Reshaping a nanobody against a Neisseria DUF4265 protein

A tyrosine on one strand of the target, a DUF4265 domain-containing protein from Neisseria, sits ringed by residues of the starting nanobody. Here the nanobody is mutated step by step, and each candidate is compared with the parent sequence, meaning the best design so far. All structures and outcomes are computational predictions, not measurements.

Target sequence: MKSKLTVVYYDLESNIAEEILSGNIMPDGNFLIQEIPLFAPNLALNDIVAIEREDKMLFFDHLIKASGNTTINIVVLDHFPKDLLAAIEEHSGKIRKNGENYLSVNFPPKKYNSDLKGILNRYEEANILSYREACLGFS

Starting nanobody: QVQLAESGGGLVQPGGSLRLSCSASGGPTGRGLVGWYRQAPGKQRELVASINGYGDGGTNYADSVKGRFTISRDNVEKRVYLEMNNLKPEDTAVYYCNAAKRRTQYWGQGTQVTVSS

Co-folded model of the target and the binder:
């Protein structure tokens, strides 16, 4: 059953925030996340989570089964490097954009590795971008 | 009315350790989103550590405390802990436990941590 999940989290300014993620209610009553998280930490595409209902809304309760996917958040400070885009694609990364300068990238299990981290670190050290490992999957 | 209770604060020398505890009877510390904030005099309250869901997969830390502080949860006792190691004078603050379940937040009264020679 297609539905929306509300995730309550602490944002980078130390405030409570909410993110809404699309997905499906499973036959066992758990929720399959089918959207790359933009902001909520420690969640990834295809994670299975327990939910609580309130006021016709579904709220995240706790992780049931990790998909093994990795979520990387990127803030573009100067430009989005061409070789980073190529590396993301080579590593089967899937991008979800939020505006011009923010994106969240999903990597399947074992696809987020030291080569990709090296590229991200070089650009972060050069102040071209900033990044966060919001959810580390299986290596 | 639910009230969180913090404990474990005190006076400690630089390089020392403290363990803070947060609990509530009837409160949401067993599974929900729980965070430790601190507030130094004249500064805004800031989040230093958080835990969401079960286990260490749901933990986050401020850069200033990463590697020195560890948040954990006892789901049976419904307690959340903050282990603070290698304490520095700049860690001096009142530490507050926050719990958030759905759209409701709960706060404790705070516990003083003082790091001084």
């Amino acid at each position: 059953m297609k539905s929306k999940l509300t995730v309550v989290y602490y944002d980078l300014e130390s405030n409570i925030a909410e993110e809404i993620l699309s997905g499906n209610i499973m036959p066992d009553g758990n929720f399959l996340i089918q959207e790359i998280p933009l902001f909520a930490p420690n969640l990834a595409l295809n994670d299975i989570v327990a939910i609580e209902r309130e006021d016709k809304m579904l709220f995240f309760d706790h992780l049931i089964k990790a998909s093994g996917n990795t979520t990387i958040n990127i803030v573009v400070l100067d430009h989005f490097p061409k070789d980073l885009l190529a590396a993301i694609e080579e590593h089967s990364g899937k991008i979800r954009k939020n505006g011009e300068n923010y994106l969240s990238v999903n990597f399947p299990p074992k696809k987020y590795n030291s080569d990709l981290k090296g590229i991200l670190n070089r650009y972060e050290e050069a102040n071209i971008l900033s990044y966060r490992e919001a959810c580390l999957g299986f290596s | 009315q639910v009230q969180l209770a913090e404990s474990g604060g005190g006076l400690v020398q630089p390089g020392g350790s403290l363990r803070l505890s947060c609990s509530a009877s009837g409160g949401p510390t067993g599974r929900g989103l729980v965070g430790w904030y601190r507030q130094a005099p004249g500064k805004q309250r800031e989040l230093v550590a958080s835990i969401n869901g079960y286990g260490d997969g749901g933990t986050n830390y401020a850069d200033s405390v990463k590697g020195r502080f560890t948040i954990s949860r006892d789901n049976v006792e419904k307690r959340v802990y903050l282990e603070m190691n290698n304490l520095k004078p700049e860690d001096t603050a009142v530490y507050y436990c926050n719990a958030a379940k759905r759209r409701t937040q709960y706060w404790g009264q705070g516990t003083q941590v003082t790091v001084s020679s």

Numbering runs sequentially along each chain and follows no antibody scheme. The tyrosine is target Y10, and it meets binder L33, G35, Y37, L47, S50 and N98. Elsewhere, the binder's CDR3 faces the acidic target residues E18, E52 and E54, while its CDR2 lies near target N42, F60 and H62. All mutations are in the binder.

1. The first candidate is N52D/K101H. In the starting design, CDR2 residue N52 rests against target F60, and CDR3 residue K101 forms a salt bridge with target E52. The binder with N52D/K101H should bind the target more avidly than the starting design, and it becomes the parent sequence. D52 leaves target F60 and just grazes target N42, while H101 lies against target E52 and hydrogen-bonds to it. Histidine may suit that glutamate by offering both a donor and a flat ring, but the gain cannot be assigned to either mutation.

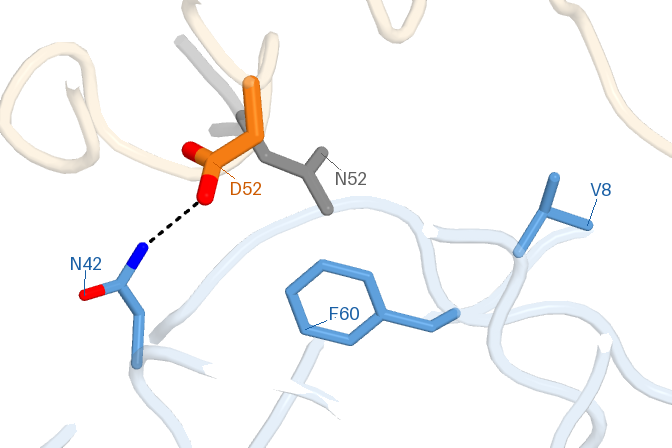
N52D near target V8, N42 and F60, with the old side chain in gray, the new one in orange and target residues in blue. Each close-up shows one of several predicted models, with close polar atoms joined by dashes; only those that persist from model to model count as bonds in the text.

2. Next comes G35F/G58D. G35 in CDR1 hydrogen-bonds through its backbone to target Y10, and G58 in CDR2 brushes target N42. Predicted binding goes down sharply, and the parent sequence stays. The candidate has no reliable placement on the target, so there are no new contacts to read. A phenyl ring may crowd the spot where the tyrosine approaches the backbone, or aspartate may disturb CDR2; either could be responsible.

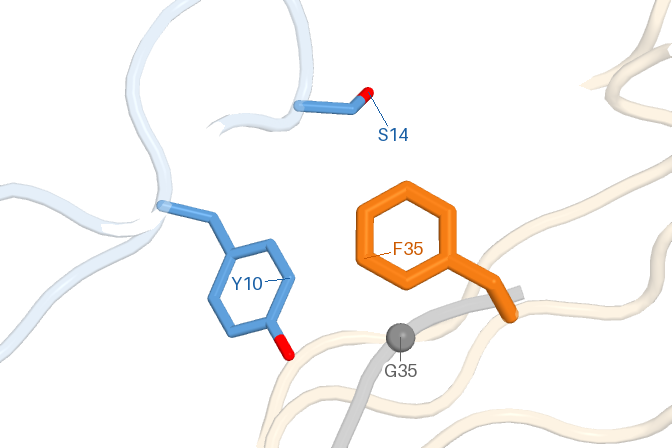
G35F beside target Y10 and S14.

3. R31A/V34I changes two CDR1 residues. In the parent sequence, R31 forms salt bridges with target E52 and D61, while V34 makes only glancing contact with target Y10. Modelled affinity is greatly decreased, and no convincing complex emerges. Alanine can neither reach the carboxylates nor offset their charge, which makes the loss of arginine a plausible cause, although the larger isoleucine may contribute.

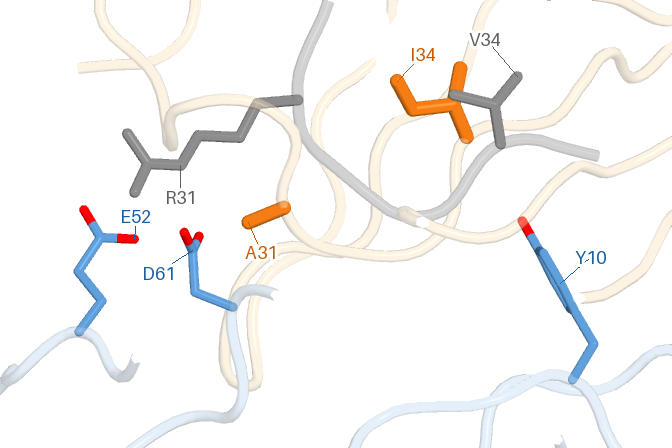
R31A and V34I with target Y10, E52 and D61.

4. N98L replaces a CDR3 asparagine that hydrogen-bonds to target Y10 through both its side chain and its backbone. Checked in silico, this looks like a major downgrade, with the binding mode left uncertain. Leucine is close to asparagine in size but has no side-chain donor or acceptor. The tyrosine therefore seems to need a polar partner at this position, which a hydrophobic group of similar shape cannot provide.

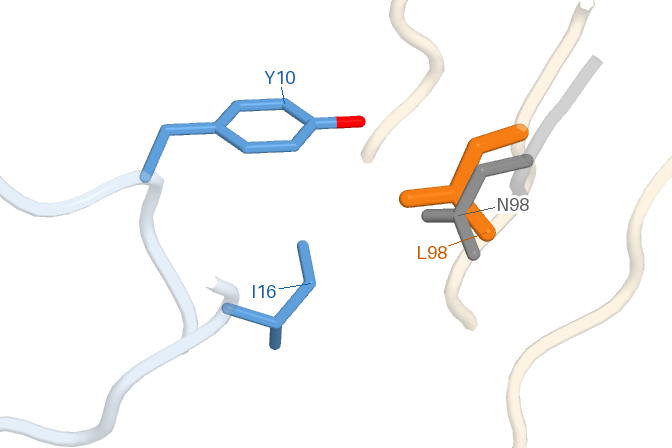
N98L next to target Y10 and I16.

5. S50I alters a small CDR2 residue that lies against target Y10. The binder with S50I should bind far less avidly than the parent sequence, and it cannot be positioned on the target with confidence. Isoleucine branches right beside the backbone, and that particular shape may fit poorly here. With no new contacts to inspect, this remains a guess.

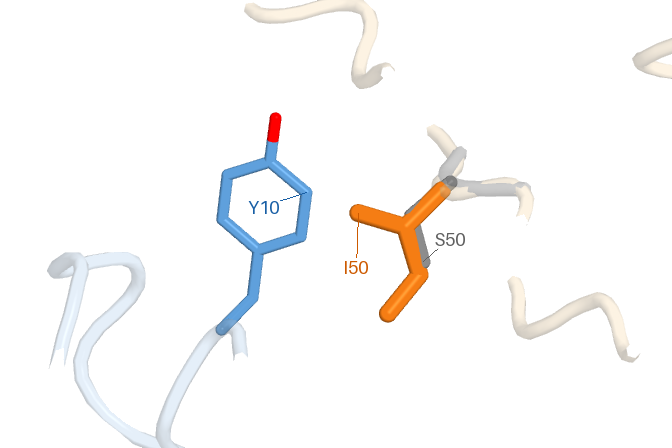
S50I and target Y10, with the candidate overlaid on the parent's pose.

6. H101G removes the CDR3 side chain that touches and hydrogen-bonds to target E52. Binding is expected to go down steeply, and the model settles on no dependable arrangement. Both lysine and histidine give that glutamate a partner, whereas glycine has no side chain to offer it. Glycine may also loosen the loop that presents the neighboring arginines, binder R102 and R103.

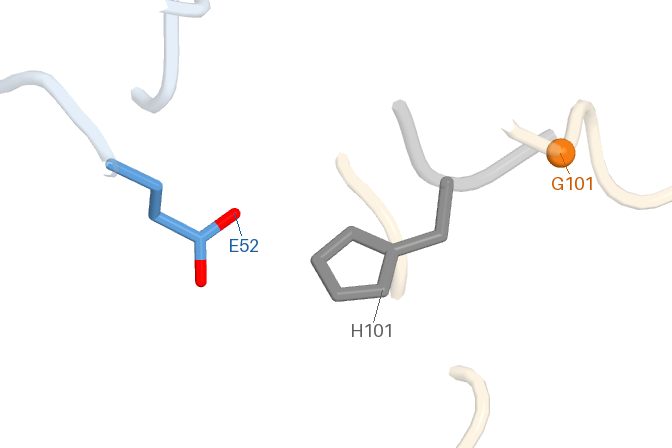
H101G and target E52, with the candidate overlaid on the parent's pose.

7. S50W/R102N pairs a CDR2 mutation with one in CDR3. S50 touches target Y10, and R102 forms salt bridges with target E52 and E54 while leaning on target F59. Predicted affinity is decreased relative to the parent sequence, which is kept. W50 still contacts target Y10, and N102 still reaches F59, but it holds the glutamates with neutral hydrogen bonds. The interface also shifts: binder L33 picks up target I16 and binder D52 picks up target P41, while the backbone hydrogen bonds from binder L47 to target S14 and from binder N98 to target Y10 disappear, as does binder Y37's packing against S14. Weaker charge pairing and displacement by the indole are both possible causes. Since tryptophan can be accommodated in this candidate, bulk alone is unlikely to explain the S50I result.

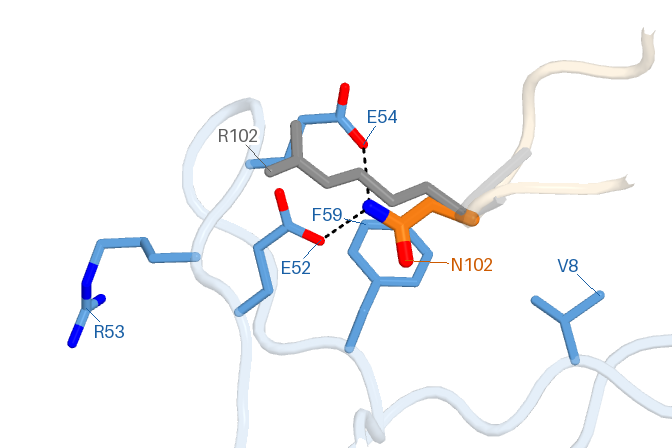
R102N among target V8, E52, R53, E54 and F59.

8. Y54F takes the hydroxyl off a CDR2 tyrosine that rests against target H62. In silico, it looks like a severe downgrade, and no trustworthy complex is found. The contacts do not explain this, as the tyrosine shows no hydrogen bond to the target. A conservative substitution can evidently have a large effect on a prediction.

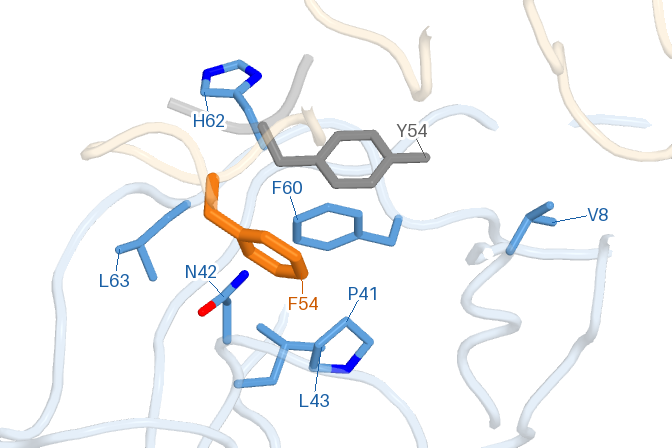
Y54F near target P41, N42, F60, H62 and L63.

9. In L33F/R102N, the CDR1 leucine being replaced lies across target V8, Y9 and Y10, and the CDR3 arginine is the one that pairs with target E52 and E54. This candidate should bind much less avidly than the parent sequence, and its position on the target is unresolved. R102N still allowed a defined complex alongside S50W, so suspicion falls partly on L33F, whose rigid ring may not settle against the strand as leucine does. Neither mutation is tested alone, however.

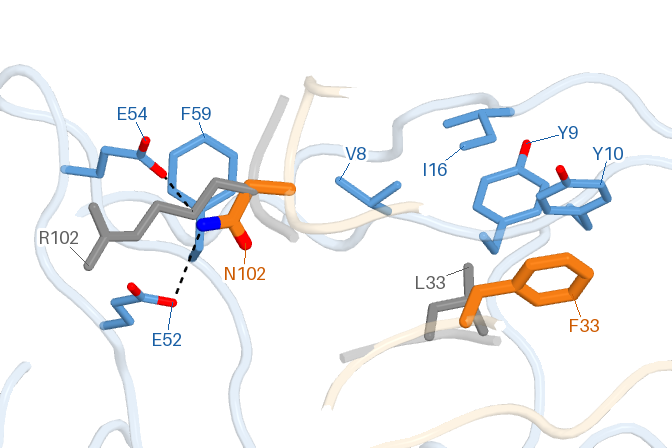
L33F and R102N with target V8, Y9, Y10, E52, E54 and F59.

10. R103M changes a CDR3 arginine that runs along target M57 and F59 and forms a salt bridge with target E18. Computed binding drops a long way, leaving no credible docked structure. Methionine keeps a long, flexible chain that could suit the hydrophobic neighbors, but it cannot pair with glutamate. The charged tip thus appears to be an important part of what arginine supplies.

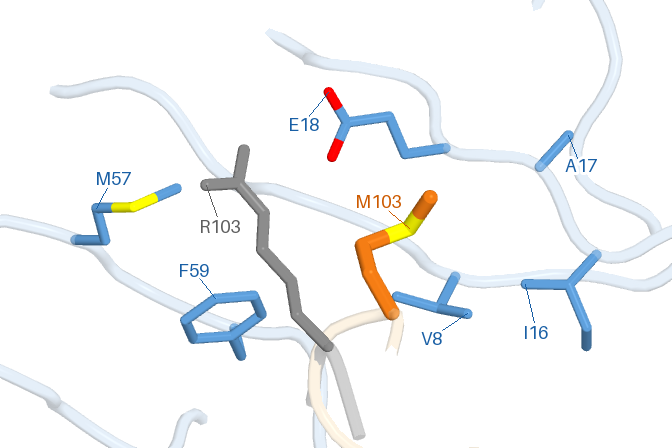
R103M facing target I16, E18, M57 and F59.

11. G55P mutates a CDR2 glycine that has no consistent contact with the target. Modelled affinity is lower than that of the parent sequence. Proline makes no lasting contact either, so the interface gives no direct explanation. The effect may act through loop shape, because proline restricts backbone angles and removes an amide hydrogen.

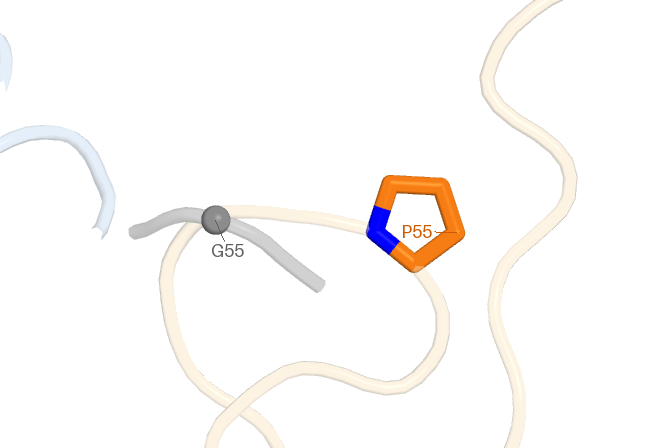
G55P, with the parent overlaid on the new pose and no target residue close enough to draw.

12. Y54F/R103K combines two conservative mutations, at the CDR2 tyrosine touching target H62 and the CDR3 arginine contacting target E18, M57 and F59. Checked in silico, the pair looks like a large step down, without a well-defined binding mode. Y54F gives such a result by itself, so this candidate cannot tell us whether lysine could stand in for arginine.

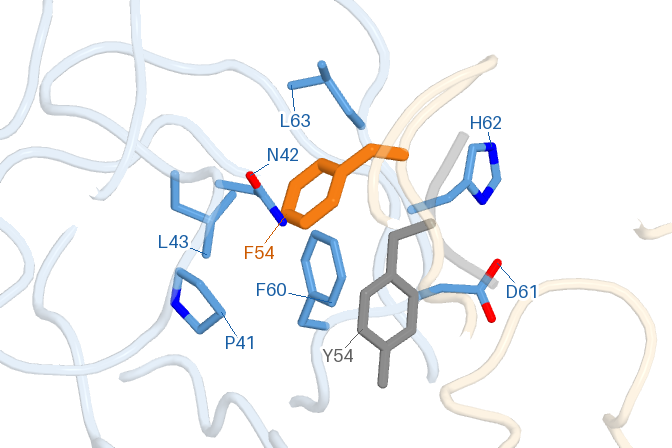
Y54F with target P41, N42, F60, D61, H62 and L63.

13. Y54G removes the whole side chain that lies against target H62. The binder with Y54G should bind far more avidly than the parent sequence, and it takes over as parent. G54 itself only skims target N42, F60 and L63, but its neighbors gain contacts. Binder G53 forms a backbone-to-backbone hydrogen bond with target L63, binder G55 does the same with target N42, and the backbone of binder G58 also bonds to N42. The likely reason is that, without the ring and with more freedom to bend, CDR2 can lay its main chain against the target. This also suggests that the tyrosine's hydroxyl is not needed in itself, despite the Y54F result.

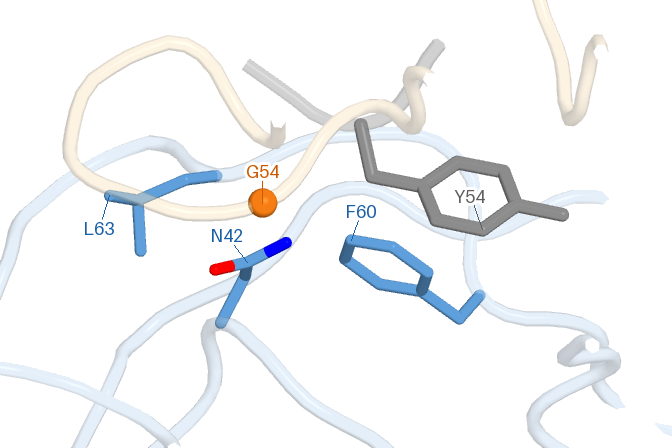
Y54G near target N42, F60 and L63, with the earlier binder overlaid on the new pose.

14. R31G/G58R is built on this new parent sequence. There, R31 in CDR1 forms a salt bridge with target D61 and a hydrogen bond with target H62, and G58 in CDR2 bonds through its backbone to target N42. Predicted binding goes down markedly. G31 keeps only a faint contact with D61. R58 lies against target N42 and L63 and bonds to the N42 backbone, but the hydrogen bonds from binder D52 and G55 to N42, and from binder G53 to L63, are lost. The long side chain may push CDR2 out of its close fit, although its effect cannot be separated from that of the missing salt bridge.

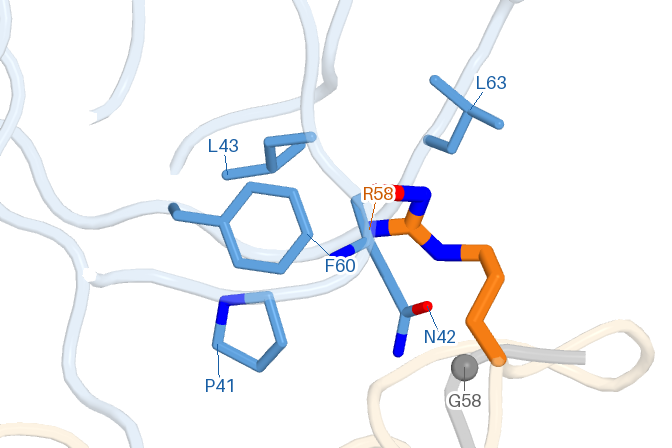
G58R beside target P41, N42, L43, F60 and L63.

15. L33D/R103Y replaces the CDR1 leucine covering target V8, Y9 and Y10, together with the CDR3 arginine that meets target E18, M57 and F59. Expected affinity is far below that of the parent sequence, and the complex can no longer be modelled reliably. Aspartate puts a charge against a largely nonpolar patch, and tyrosine gives up the salt bridge to E18. Either could account for the loss.

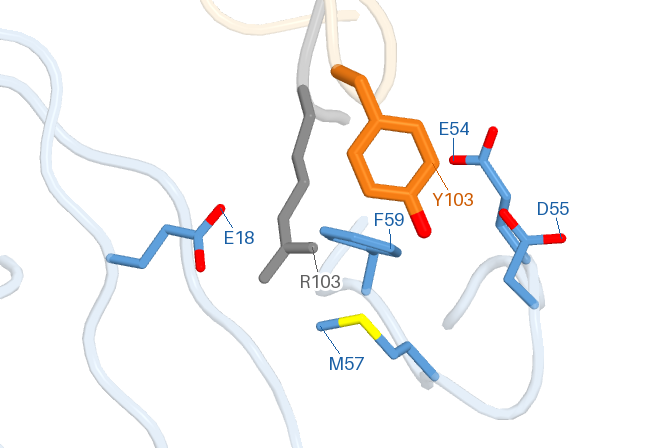
R103Y with target E18, E54, M57 and F59, the candidate overlaid on the parent's pose.

16. G54R/A100F enlarges two small residues. G54 in CDR2 lightly touches target N42, F60 and L63, and A100 in CDR3 grazes target V8 and I16. In silico, this looks like a heavy downgrade, and the parent sequence stands. Locally, both new side chains find partners: R54 contacts target N42 and L63, bonds to the N42 backbone and forms a salt bridge with target D47, while F100 sits against V8 and I16. Binder Y37 gains a hydrogen bond to target Y10 but loses its bond to the backbone of target S14. Also gone are the salt bridge from binder R31 to target D61 and the backbone bond from binder G35 to target Y10. The added bulk probably shifts the nanobody, costing more in established contacts than the new ones repay.

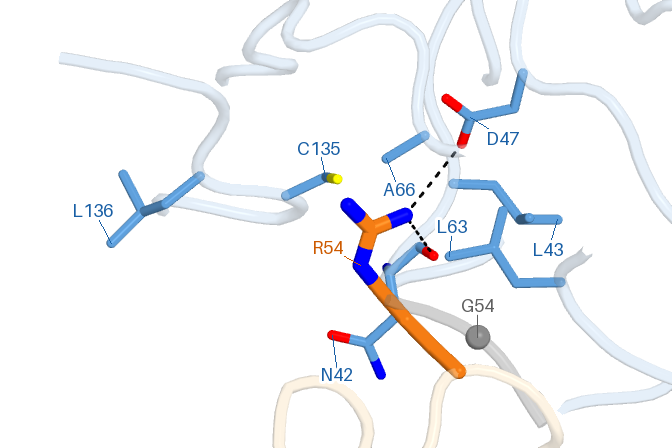
G54R among target N42, L43, D47 and L63.

The best design overall is candidate 13, which carries N52D/Y54G/K101H. It is predicted to bind far better than the starting nanobody, with a confidently modelled interface.

Final nanobody: QVQLAESGGGLVQPGGSLRLSCSASGGPTGRGLVGWYRQAPGKQRELVASIDGGGDGGTNYADSVKGRFTISRDNVEKRVYLEMNNLKPEDTAVYYCNAAHRRTQYWGQGTQVTVSS

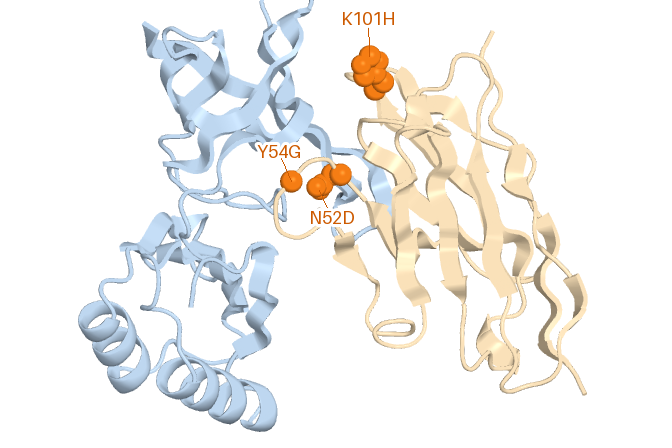
The final complex, with the target in pale blue, the binder in pale orange and the side chains that differ from the start as orange spheres.

The predictions favor a binder that keeps a close fit around target Y10. Binder L33 supplies an aliphatic surface, G35 a backbone hydrogen bond, S50 a small neighbor and N98 a polar partner, while framework residues Y37 and L47 touch both Y10 and S14 on the target. Hydrophobic replacements at binder positions 50 and 98 fare poorly.

Toward the target's acidic residues, the predictions favor positive charges and hydrogen-bond donors: binder R31 for target D61, H101 for target E52, R102 for target E52 and E54, and R103 for target E18. The long stems of R102 and R103 also cover target F59. Every candidate that replaces one of these arginines ranks lower, though only position 103 is tested by itself.

At target N42 and L63, the modelled preference is for a flexible CDR2 that binds through its backbone, with glycines at binder positions 53, 54, 55 and 58, and with D52 bonding to N42. The predictions argue against proline or large side chains at the glycine positions tested, and against adding bulk that wins local contacts at the expense of existing hydrogen bonds and salt bridges.